# Reshaping a nanobody against a BrnT family toxin

The target, a BrnT family toxin from Desulfovibrionaceae: MRFAWDEDKNTSNFYKHGLWLEDAWAVFQGPMTIRVDDRRDYGETRYVALGCLENTIVFLAYALRDGAVRVISMRRANKAERKIYEAEAQV

The starting nanobody: QVQLQESGGGLVQAGGSLRLSCKASGIAISDAMLTWYRQAPGKERELVALIFPGGGTSTVDSVKGRFTISRDNVQNTVYLEMNNLKPEDTAVYYCNAFDFRLGREYWGQGTQVTVSS

Predicted complex (target, then binder):
């Protein structure tokens, strides 16, 4: 199993959020909350997750595509999201 | 030595159900990402469903609502419950484990699922 991302999106994600999509694999090693992203019709099933990258709680979007976990975006969680993570991803 | 052994495949009529099992040894499934793949004759192997170390799961669109991945950490076994099976689900189903710490990937031998009309 491999992680994939669009190279241009990786660069823009770092510019916007200070986080590289290529580091997302580390989030999947630890506790996560995952749900289907039903905010839009993306033409595919997309998932959103709360997890932890080093000491930062992050919000991560991904899809299953081409035999890989395709990372779409990653940003720091806001206050409400951090509370959800702390309550649901019991460590 | 890491080993993955699939079982539970077989012949079933359309609309039927099967439960696949993947028994792991040499690795704790709670420490790995476990994935079911399938490969039909003449086609590329495709991802079907996965379960992360933290217990979250994901499935591809083509089996959404019909297939469920789960695990039993005590028995060190991952399952794929397949319902409302269709002829297009016919394939060899493979269990895959990815160990994030070592960056290593392990495969089972595969189990045949055949869905007849």
């Amino acid at each position: 199993m491999r992680f994939a991302w669009d190279e241009d999106k990786n660069t823009s994600n770092f510019y916007k959020h200070g986080l590289w999509l290529e580091d997302a694999w580390a989030v999947f090693q630890g506790p996560m909350t995952i749900r289907v992203d039903d905010r839009r019709d993306y033409g595919e099933t997309r998932y959103v997750a709360l997890g932890c990258l080093e000491n930062t709680i992050v919000f991560l979007a991904y899809a299953l595509r081409d035999g890989a976990v395709r990372v779409i975006s990653m940003r720091r969680a806001n206050k409400a999201e951090r509370k959800i993570y702390e309550a649901e991803a019991q460590v | 030595q890491v080993q993955l052994q699939e079982s539970g495949g077989g012949l079933v009529q359309a609309g039927g159900s099967l439960r696949l099992s993947c028994k792991a040894s040499g690795i704790a499934i709670s420490d790995a990402m476990l994935t079911w793949y399938r490969q039909a004759p003449g086609k590329e192997r495709e991802l079907v469903a996965l379960i992360f170390p933290g217990g979250g799961t994901s499935t591809v669109d083509s089996v959404k609502g019909r297939f469920t991945i789960s695990r039993d950490n005590v028995q060190n076994t991952v399952y794929l419950e397949m319902n409302n099976l269709k002829p297009e689900d016919t394939a060899v189903y493979y269990c895959n484990a990815f160990d994030f710490r070592l960056g290593r990937e392990y495969w089972g031998q595969g189990t045949q699922v055949t869905v007849s009309s």

The site includes a hydrophobic patch formed by target Phe28, Ile34, Tyr47, Tyr62, Leu64 and Val69, which the nanobody covers mainly with CDR2. CDR3 reaches target Arg2, Phe3 and Gln29. Numbering is sequential, without an antibody scheme.

Every structure and outcome here is a computed prediction, untested in the laboratory. Each mutant carries swaps in the nanobody and is compared with the incumbent, the best design so far.

## Thr35→Arg + Phe52→Pro

How does the nanobody fare with arginine in CDR1 and proline in CDR2?

Prediction: The mutant underperforms in silico and has no reliable pose. Thr35 makes no steady contact, but Phe52 lies against target Phe28, Ile34, Tyr62 and Val69. Proline probably cannot cover that patch, although either swap could be responsible.

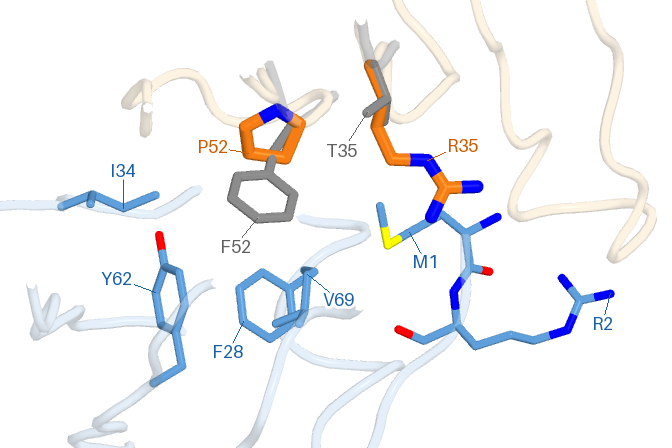
Thr35→Arg + Phe52→Pro on the earlier pose, near target Arg2, Phe28, Ile34 and Tyr62, with old side chains gray, new ones orange and target residues blue. Throughout, dashed lines are the polar contacts of just the one model drawn; the text counts only contacts that most of the models share.

## Phe98→Val

What happens when a CDR3 ring becomes a small branched side chain?

Prediction: The swap is predicted to impair binding, and the docking becomes uncertain. Phe98 only grazes target Arg2, so its contacts hardly explain this. The ring may help support the loop.

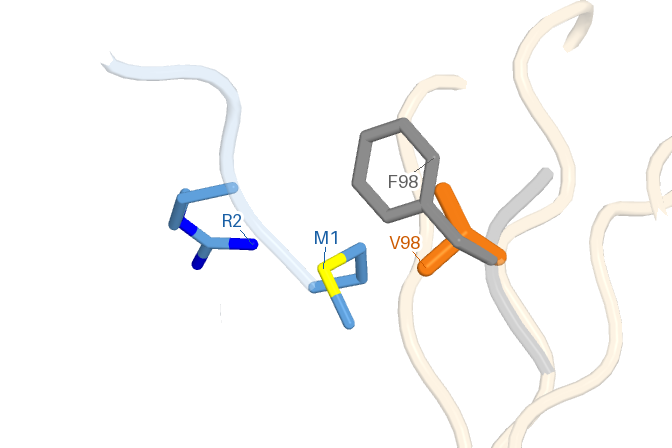
Phe98→Val on the earlier pose, with target Met1 and Arg2.

## Pro53→Phe + Ser58→Ile

Does CDR2 suit two larger hydrophobic residues?

Prediction: This mutant is inferior by the score and cannot be placed confidently. Pro53 rests on target Gln29, while Ser58 touches target Tyr47 and Leu64 and hydrogen-bonds to target Tyr62. Isoleucine's side chain cannot make that bond, though phenylalanine may share the blame.

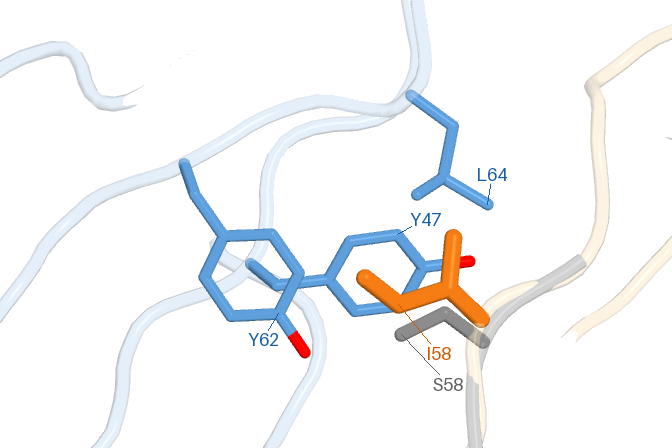
Ser58→Ile on the earlier pose, with target Tyr47, Tyr62 and Leu64.

## Thr57→Tyr

What does an aromatic ring do at this CDR2 position?

Prediction: A weaker binder is expected, with no dependable pose. Thr57 merely brushes target Ile34 and Tyr47, so the contacts offer little explanation. Losing a β-branched residue might unsettle the local backbone.

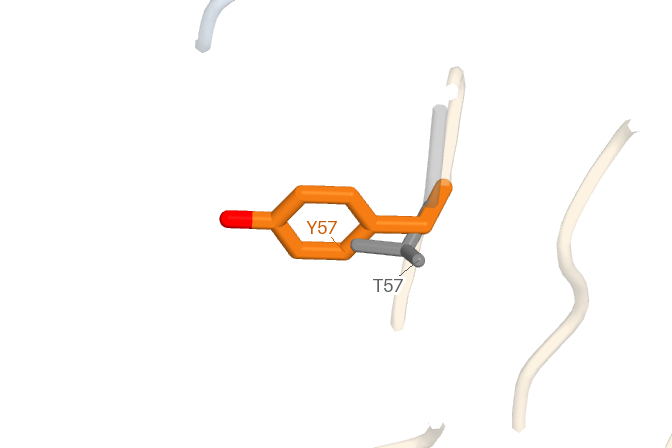
Thr57→Tyr on the earlier pose, with no target residue close enough to draw.

## Ser58→Gln

How does a long amide compare with serine?

Prediction: The modelled interface deteriorates, leaving the pose in doubt. Glutamine can form hydrogen bonds, but it may be too long to reproduce serine's bond to target Tyr62 beside target Tyr47 and Leu64.

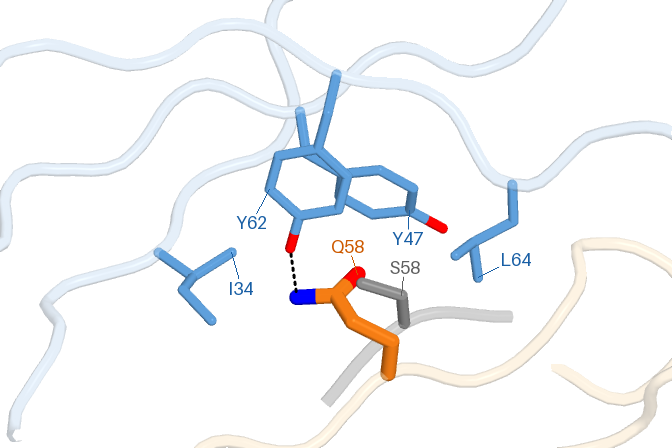
Ser58→Gln, with target Ile34, Tyr47, Tyr62 and Leu64.

## Glu105→Asp

What follows from shortening a CDR3 acid by one carbon?

Prediction: The swap is predicted to improve binding. Aspartate keeps glutamate's salt bridge to target Arg2 and also packs against that residue, while nanobody Phe100 gains contact with target Trp25. The shorter side chain may draw the loop closer. This mutant becomes the incumbent.

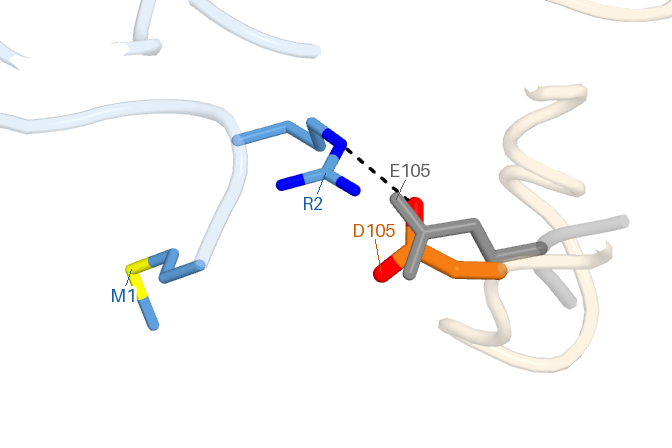
Glu105→Asp, with target Met1 and Arg2.

## Phe98→Asn + Phe100→Met

How does CDR3 respond when an amide and a flexible chain replace two rings?

Prediction: The pair underperforms in silico. In the incumbent, Phe98 lies against target Arg2 and Phe3, whereas Asn98 just skims target Met1. Met100 keeps target Gln29 and reaches target Phe28, but gives up target Phe3 and Trp25. Lost aromatic packing is a plausible cause, though the swaps are not separated.

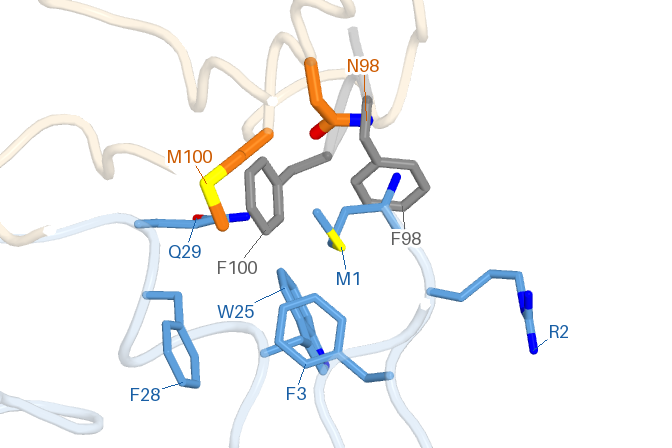
Phe98→Asn + Phe100→Met, with target Met1, Arg2, Phe3, Trp25, Phe28 and Gln29.

## Ser58→Asn

What about a shorter amide at position 58?

Prediction: The mutant is inferior by the score. Asparagine preserves serine's contacts, including the hydrogen bond to target Tyr62, and adds packing on that ring. Elsewhere, nanobody Gly54 gains a backbone hydrogen bond with target Phe28, but nanobody Tyr37 loses its bond to the backbone of target Gly67 and its contact with target Arg2. A small shift of the whole nanobody may cost more than it gains.

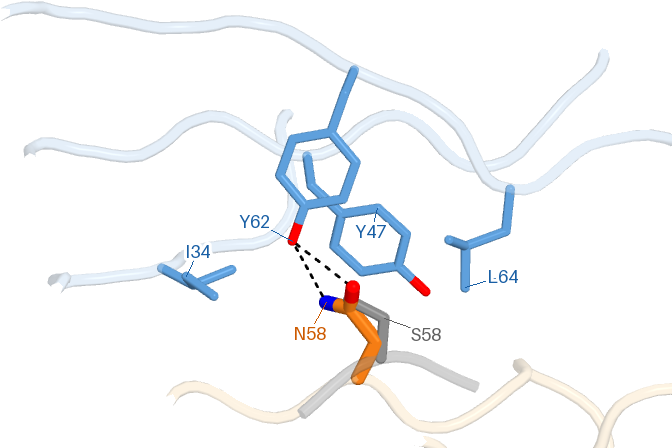
Ser58→Asn, with target Ile34, Tyr47, Tyr62 and Leu64.

## Phe52→Tyr

What difference does one added hydroxyl make?

Prediction: A much weaker binder is expected, and no trustworthy pose emerges. Phe52 sits among target Phe28, Ile34, Tyr62 and Val69. In such greasy surroundings, a hydroxyl may clash or be buried without a partner.

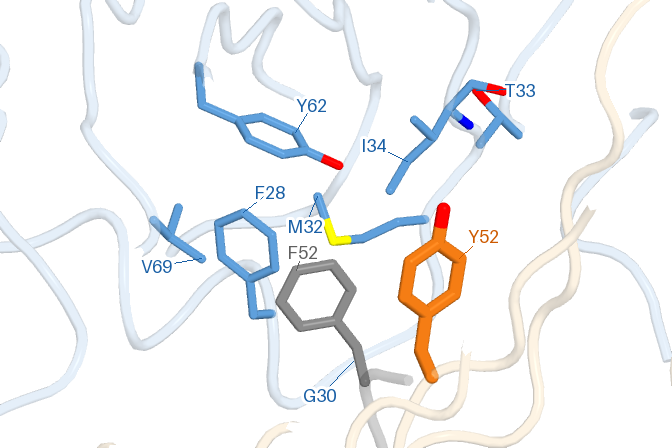
Phe52→Tyr, with target residues including Phe28, Met32, Ile34, Tyr62 and Val69.

## Asp105→Trp

How does a large ring compare with the CDR3 acid?

Prediction: The modelled interface deteriorates sharply, and the placement becomes unreliable. Tryptophan cannot replace aspartate's salt bridge to target Arg2, and its bulk may also crowd the site.

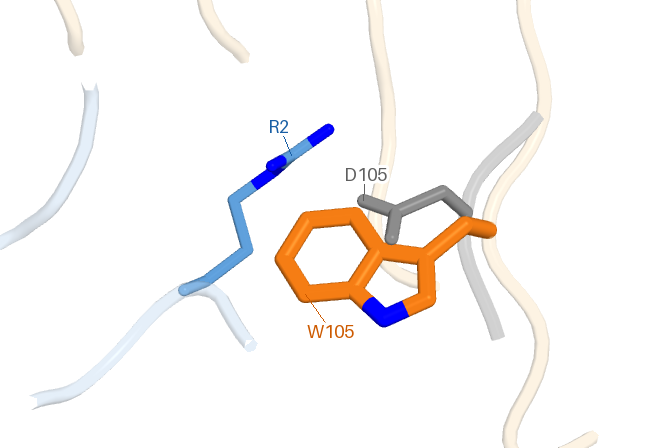
Asp105→Trp on the earlier pose, with target Arg2.

## Leu50→Asn + Phe52→Lys

What does a more polar CDR2 bring?

Prediction: These swaps are predicted to impair binding severely, with no convincing pose. Leu50 leans on target Leu64, and Phe52 fills the hydrophobic patch. Burying an amide and a charge there would mean stripping away their water with little in return, although their separate effects are unknown.

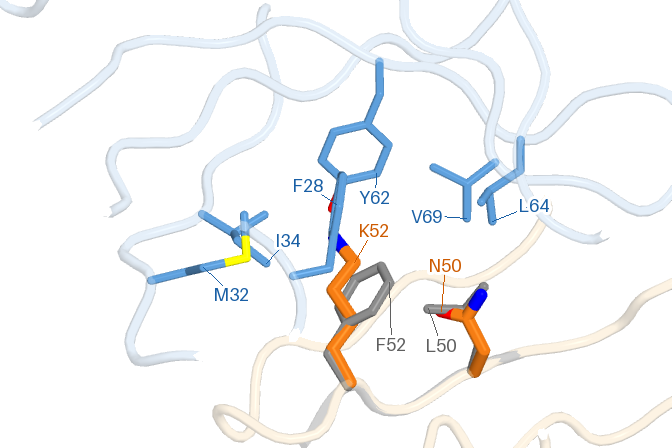
Leu50→Asn + Phe52→Lys on the earlier pose, with target Phe28, Ile34, Tyr62 and Leu64.

## Ser58→Glu

How does an acid behave at position 58?

Prediction: The mutant underperforms badly in silico, without a settled pose. Glutamate has glutamine's length, and it also brings a charge to serine's place among target Tyr47, Tyr62 and Leu64. Both features probably fit poorly.

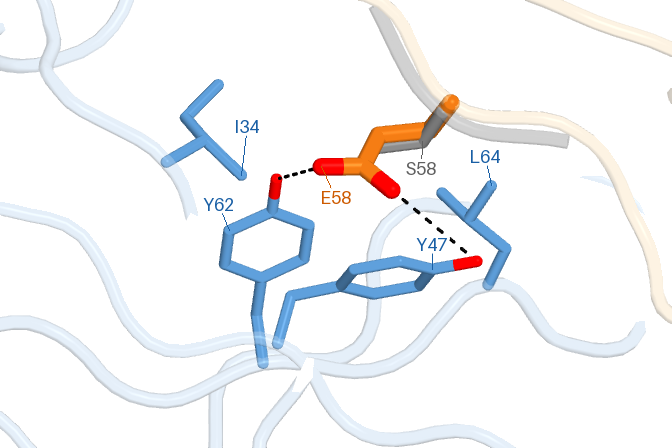
Ser58→Glu, with target Ile34, Tyr47, Tyr62 and Leu64.

## Gly56→Asn + Ser58→Asn

What do two asparagines do together in CDR2?

Prediction: The mutant is far superior by the score. Gly56 scarcely reaches target Ile34, but Asn56 packs against it. Asn58 retains the hydrogen bond to target Tyr62 and lies against that ring and target Tyr47. Nanobody Phe52 gains target Met32 and nanobody Tyr37 packs on target Gly67, while Leu50 and position 58 lose target Leu64.

Since Asn58 alone underperforms, Asn56 makes the difference, perhaps by seating the loop better. Whether it would help without Asn58 is untested. Both swaps join the incumbent.

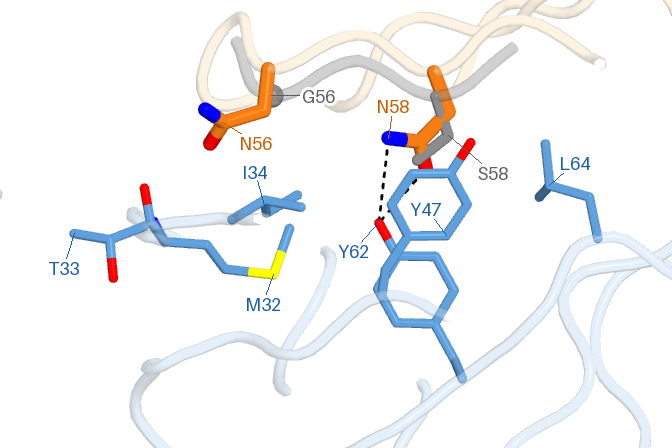
Gly56→Asn + Ser58→Asn, with target Met32, Ile34, Tyr47, Tyr62 and Leu64.

## Phe100→Ile

Is a branched hydrophobic side chain interchangeable with this ring?

Prediction: This is expected to be a far weaker binder. Phe100 now spans target Phe3, Trp25, Phe28 and Gln29, while isoleucine reaches only Phe3 and Trp25. Nanobody Tyr37 also loses hydrogen bonds to target Arg2 and the target Gly67 backbone. New contacts form around target Met1, but apparently cannot make up for these losses.

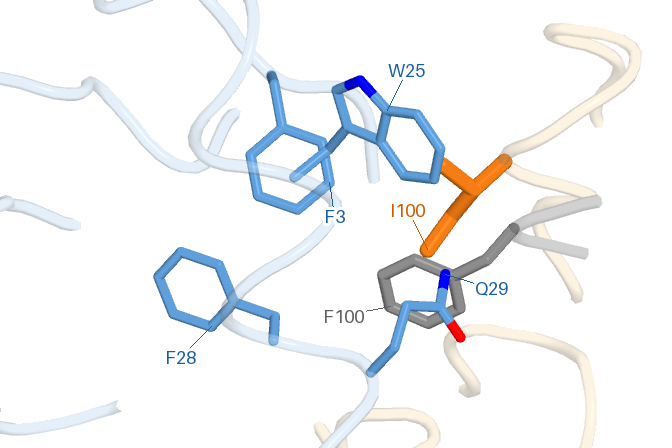
Phe100→Ile, with target Phe3, Trp25, Phe28 and Gln29.

## Pro53→Ile + Asp105→Ser

What comes of isoleucine in CDR2 and serine in CDR3?

Prediction: The modelled interface deteriorates greatly, and the docking is uncertain. Serine removes the charge that pairs with target Arg2, and isoleucine replaces the compact proline beside target Gln29. Either could contribute.

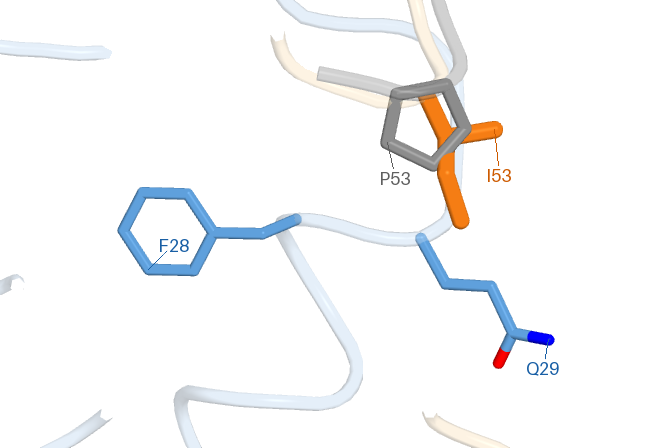
Pro53→Ile on the earlier pose, with target Phe28 and Gln29.

## Pro53→Ala + Gly54→Tyr

How does CDR2 take alanine next to tyrosine?

Prediction: The mutant is about level by the score, so the incumbent stays. Alanine keeps proline's contact with target Gln29. Tyr54 lies along target Gln29, Gly30 and Pro31, where glycine has no steady contact, but nanobody Asp105 loses its packing on target Arg2. More contact need not mean a better design.

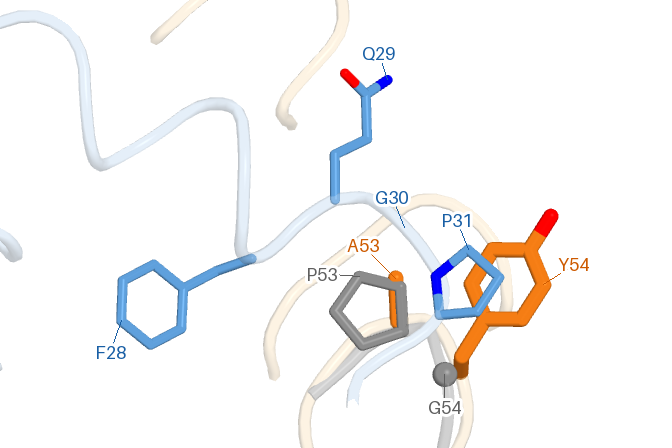
Pro53→Ala + Gly54→Tyr, with target Phe28, Gln29, Gly30 and Pro31.

## Leu34→Met + Gly103→Arg

What do methionine in CDR1 and arginine in CDR3 bring?

Prediction: The pair outperforms the incumbent in silico. Neither Leu34 nor Met34 steadily touches the target. Arg103, unlike glycine, packs against target Trp25, while nanobody Phe52 loses target Val69. Arginine against an indole ring can make a favorable cation–π interaction, but an indirect effect of Met34 cannot be excluded. Both swaps are carried forward.

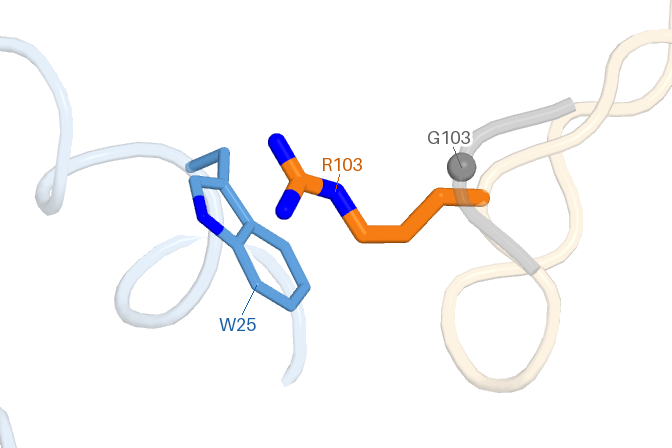
Gly103→Arg, with target Trp25.

## Arg101→Lys

Does it matter which basic residue occupies this CDR3 position?

Prediction: Binding is predicted to be essentially unchanged, and the incumbent stays. Neither side chain makes steady contact with the target, and the charge is conserved.

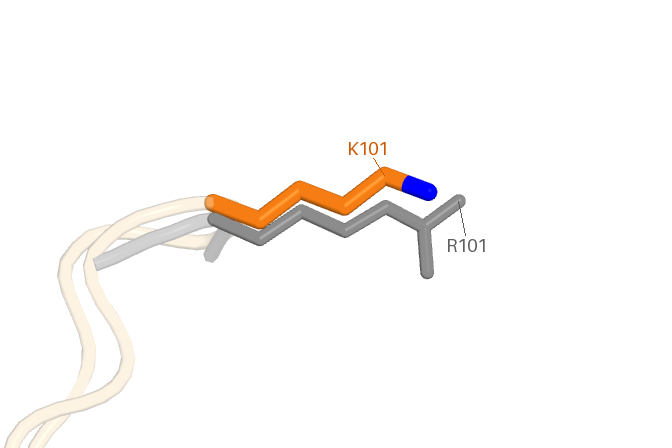
Arg101→Lys, with no target residue close enough to draw.

## Leu34→Met + Gly56→Asn + Ser58→Asn + Gly103→Arg + Glu105→Asp

The best design overall carries these swaps: QVQLQESGGGLVQAGGSLRLSCKASGIAISDAMMTWYRQAPGKERELVALIFPGGNTNTVDSVKGRFTISRDNVQNTVYLEMNNLKPEDTAVYYCNAFDFRLRRDYWGQGTQVTVSS

It is expected to be a much stronger binder than the starting nanobody, and its interface is modelled with confidence. In this complex, nanobody Asp105 hydrogen-bonds to the backbone of target Met1 instead of pairing with target Arg2. Nanobody Met33, Thr35, Tyr37, Leu47 and Phe98 also gather around target Met1.

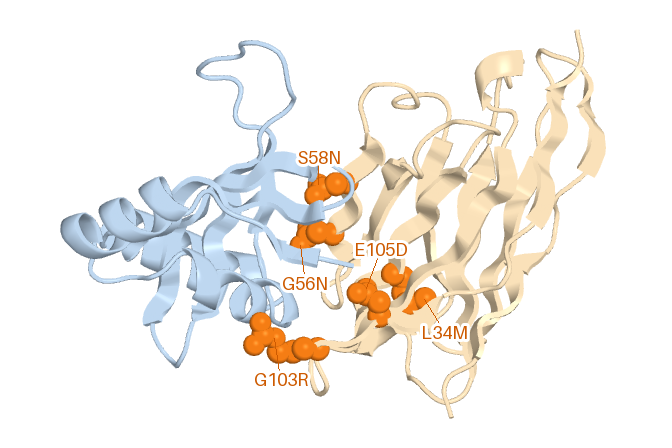
The whole final complex, with the target pale blue, the nanobody pale orange and side chains that differ from the start as orange spheres.

What, then, does this target want? The predictions favor phenylalanine at nanobody position 52, against target Phe28, Met32, Ile34 and Tyr62, and at position 100, across target Phe3, Trp25, Phe28 and Gln29. They also favor keeping Phe98, beside target Met1 and Phe3.

Around these rings, they favor short polar side chains: Asn56 on target Ile34 together with Asn58 bonded to target Tyr62, and aspartate at 105 near the target's N-terminus. Arg103 on target Trp25 is favored in company with Met34, and a compact residue at 53 appears to suit target Gln29. In the framework, Tyr37 and Asp61 supply hydrogen bonds to the target Gly67 backbone and target Thr45.

The predictions argue against added polarity at 52, smaller side chains in place of the CDR3 rings, tyrosine at 57, long side chains at 58 or asparagine there on its own, and giving up the acid at 105.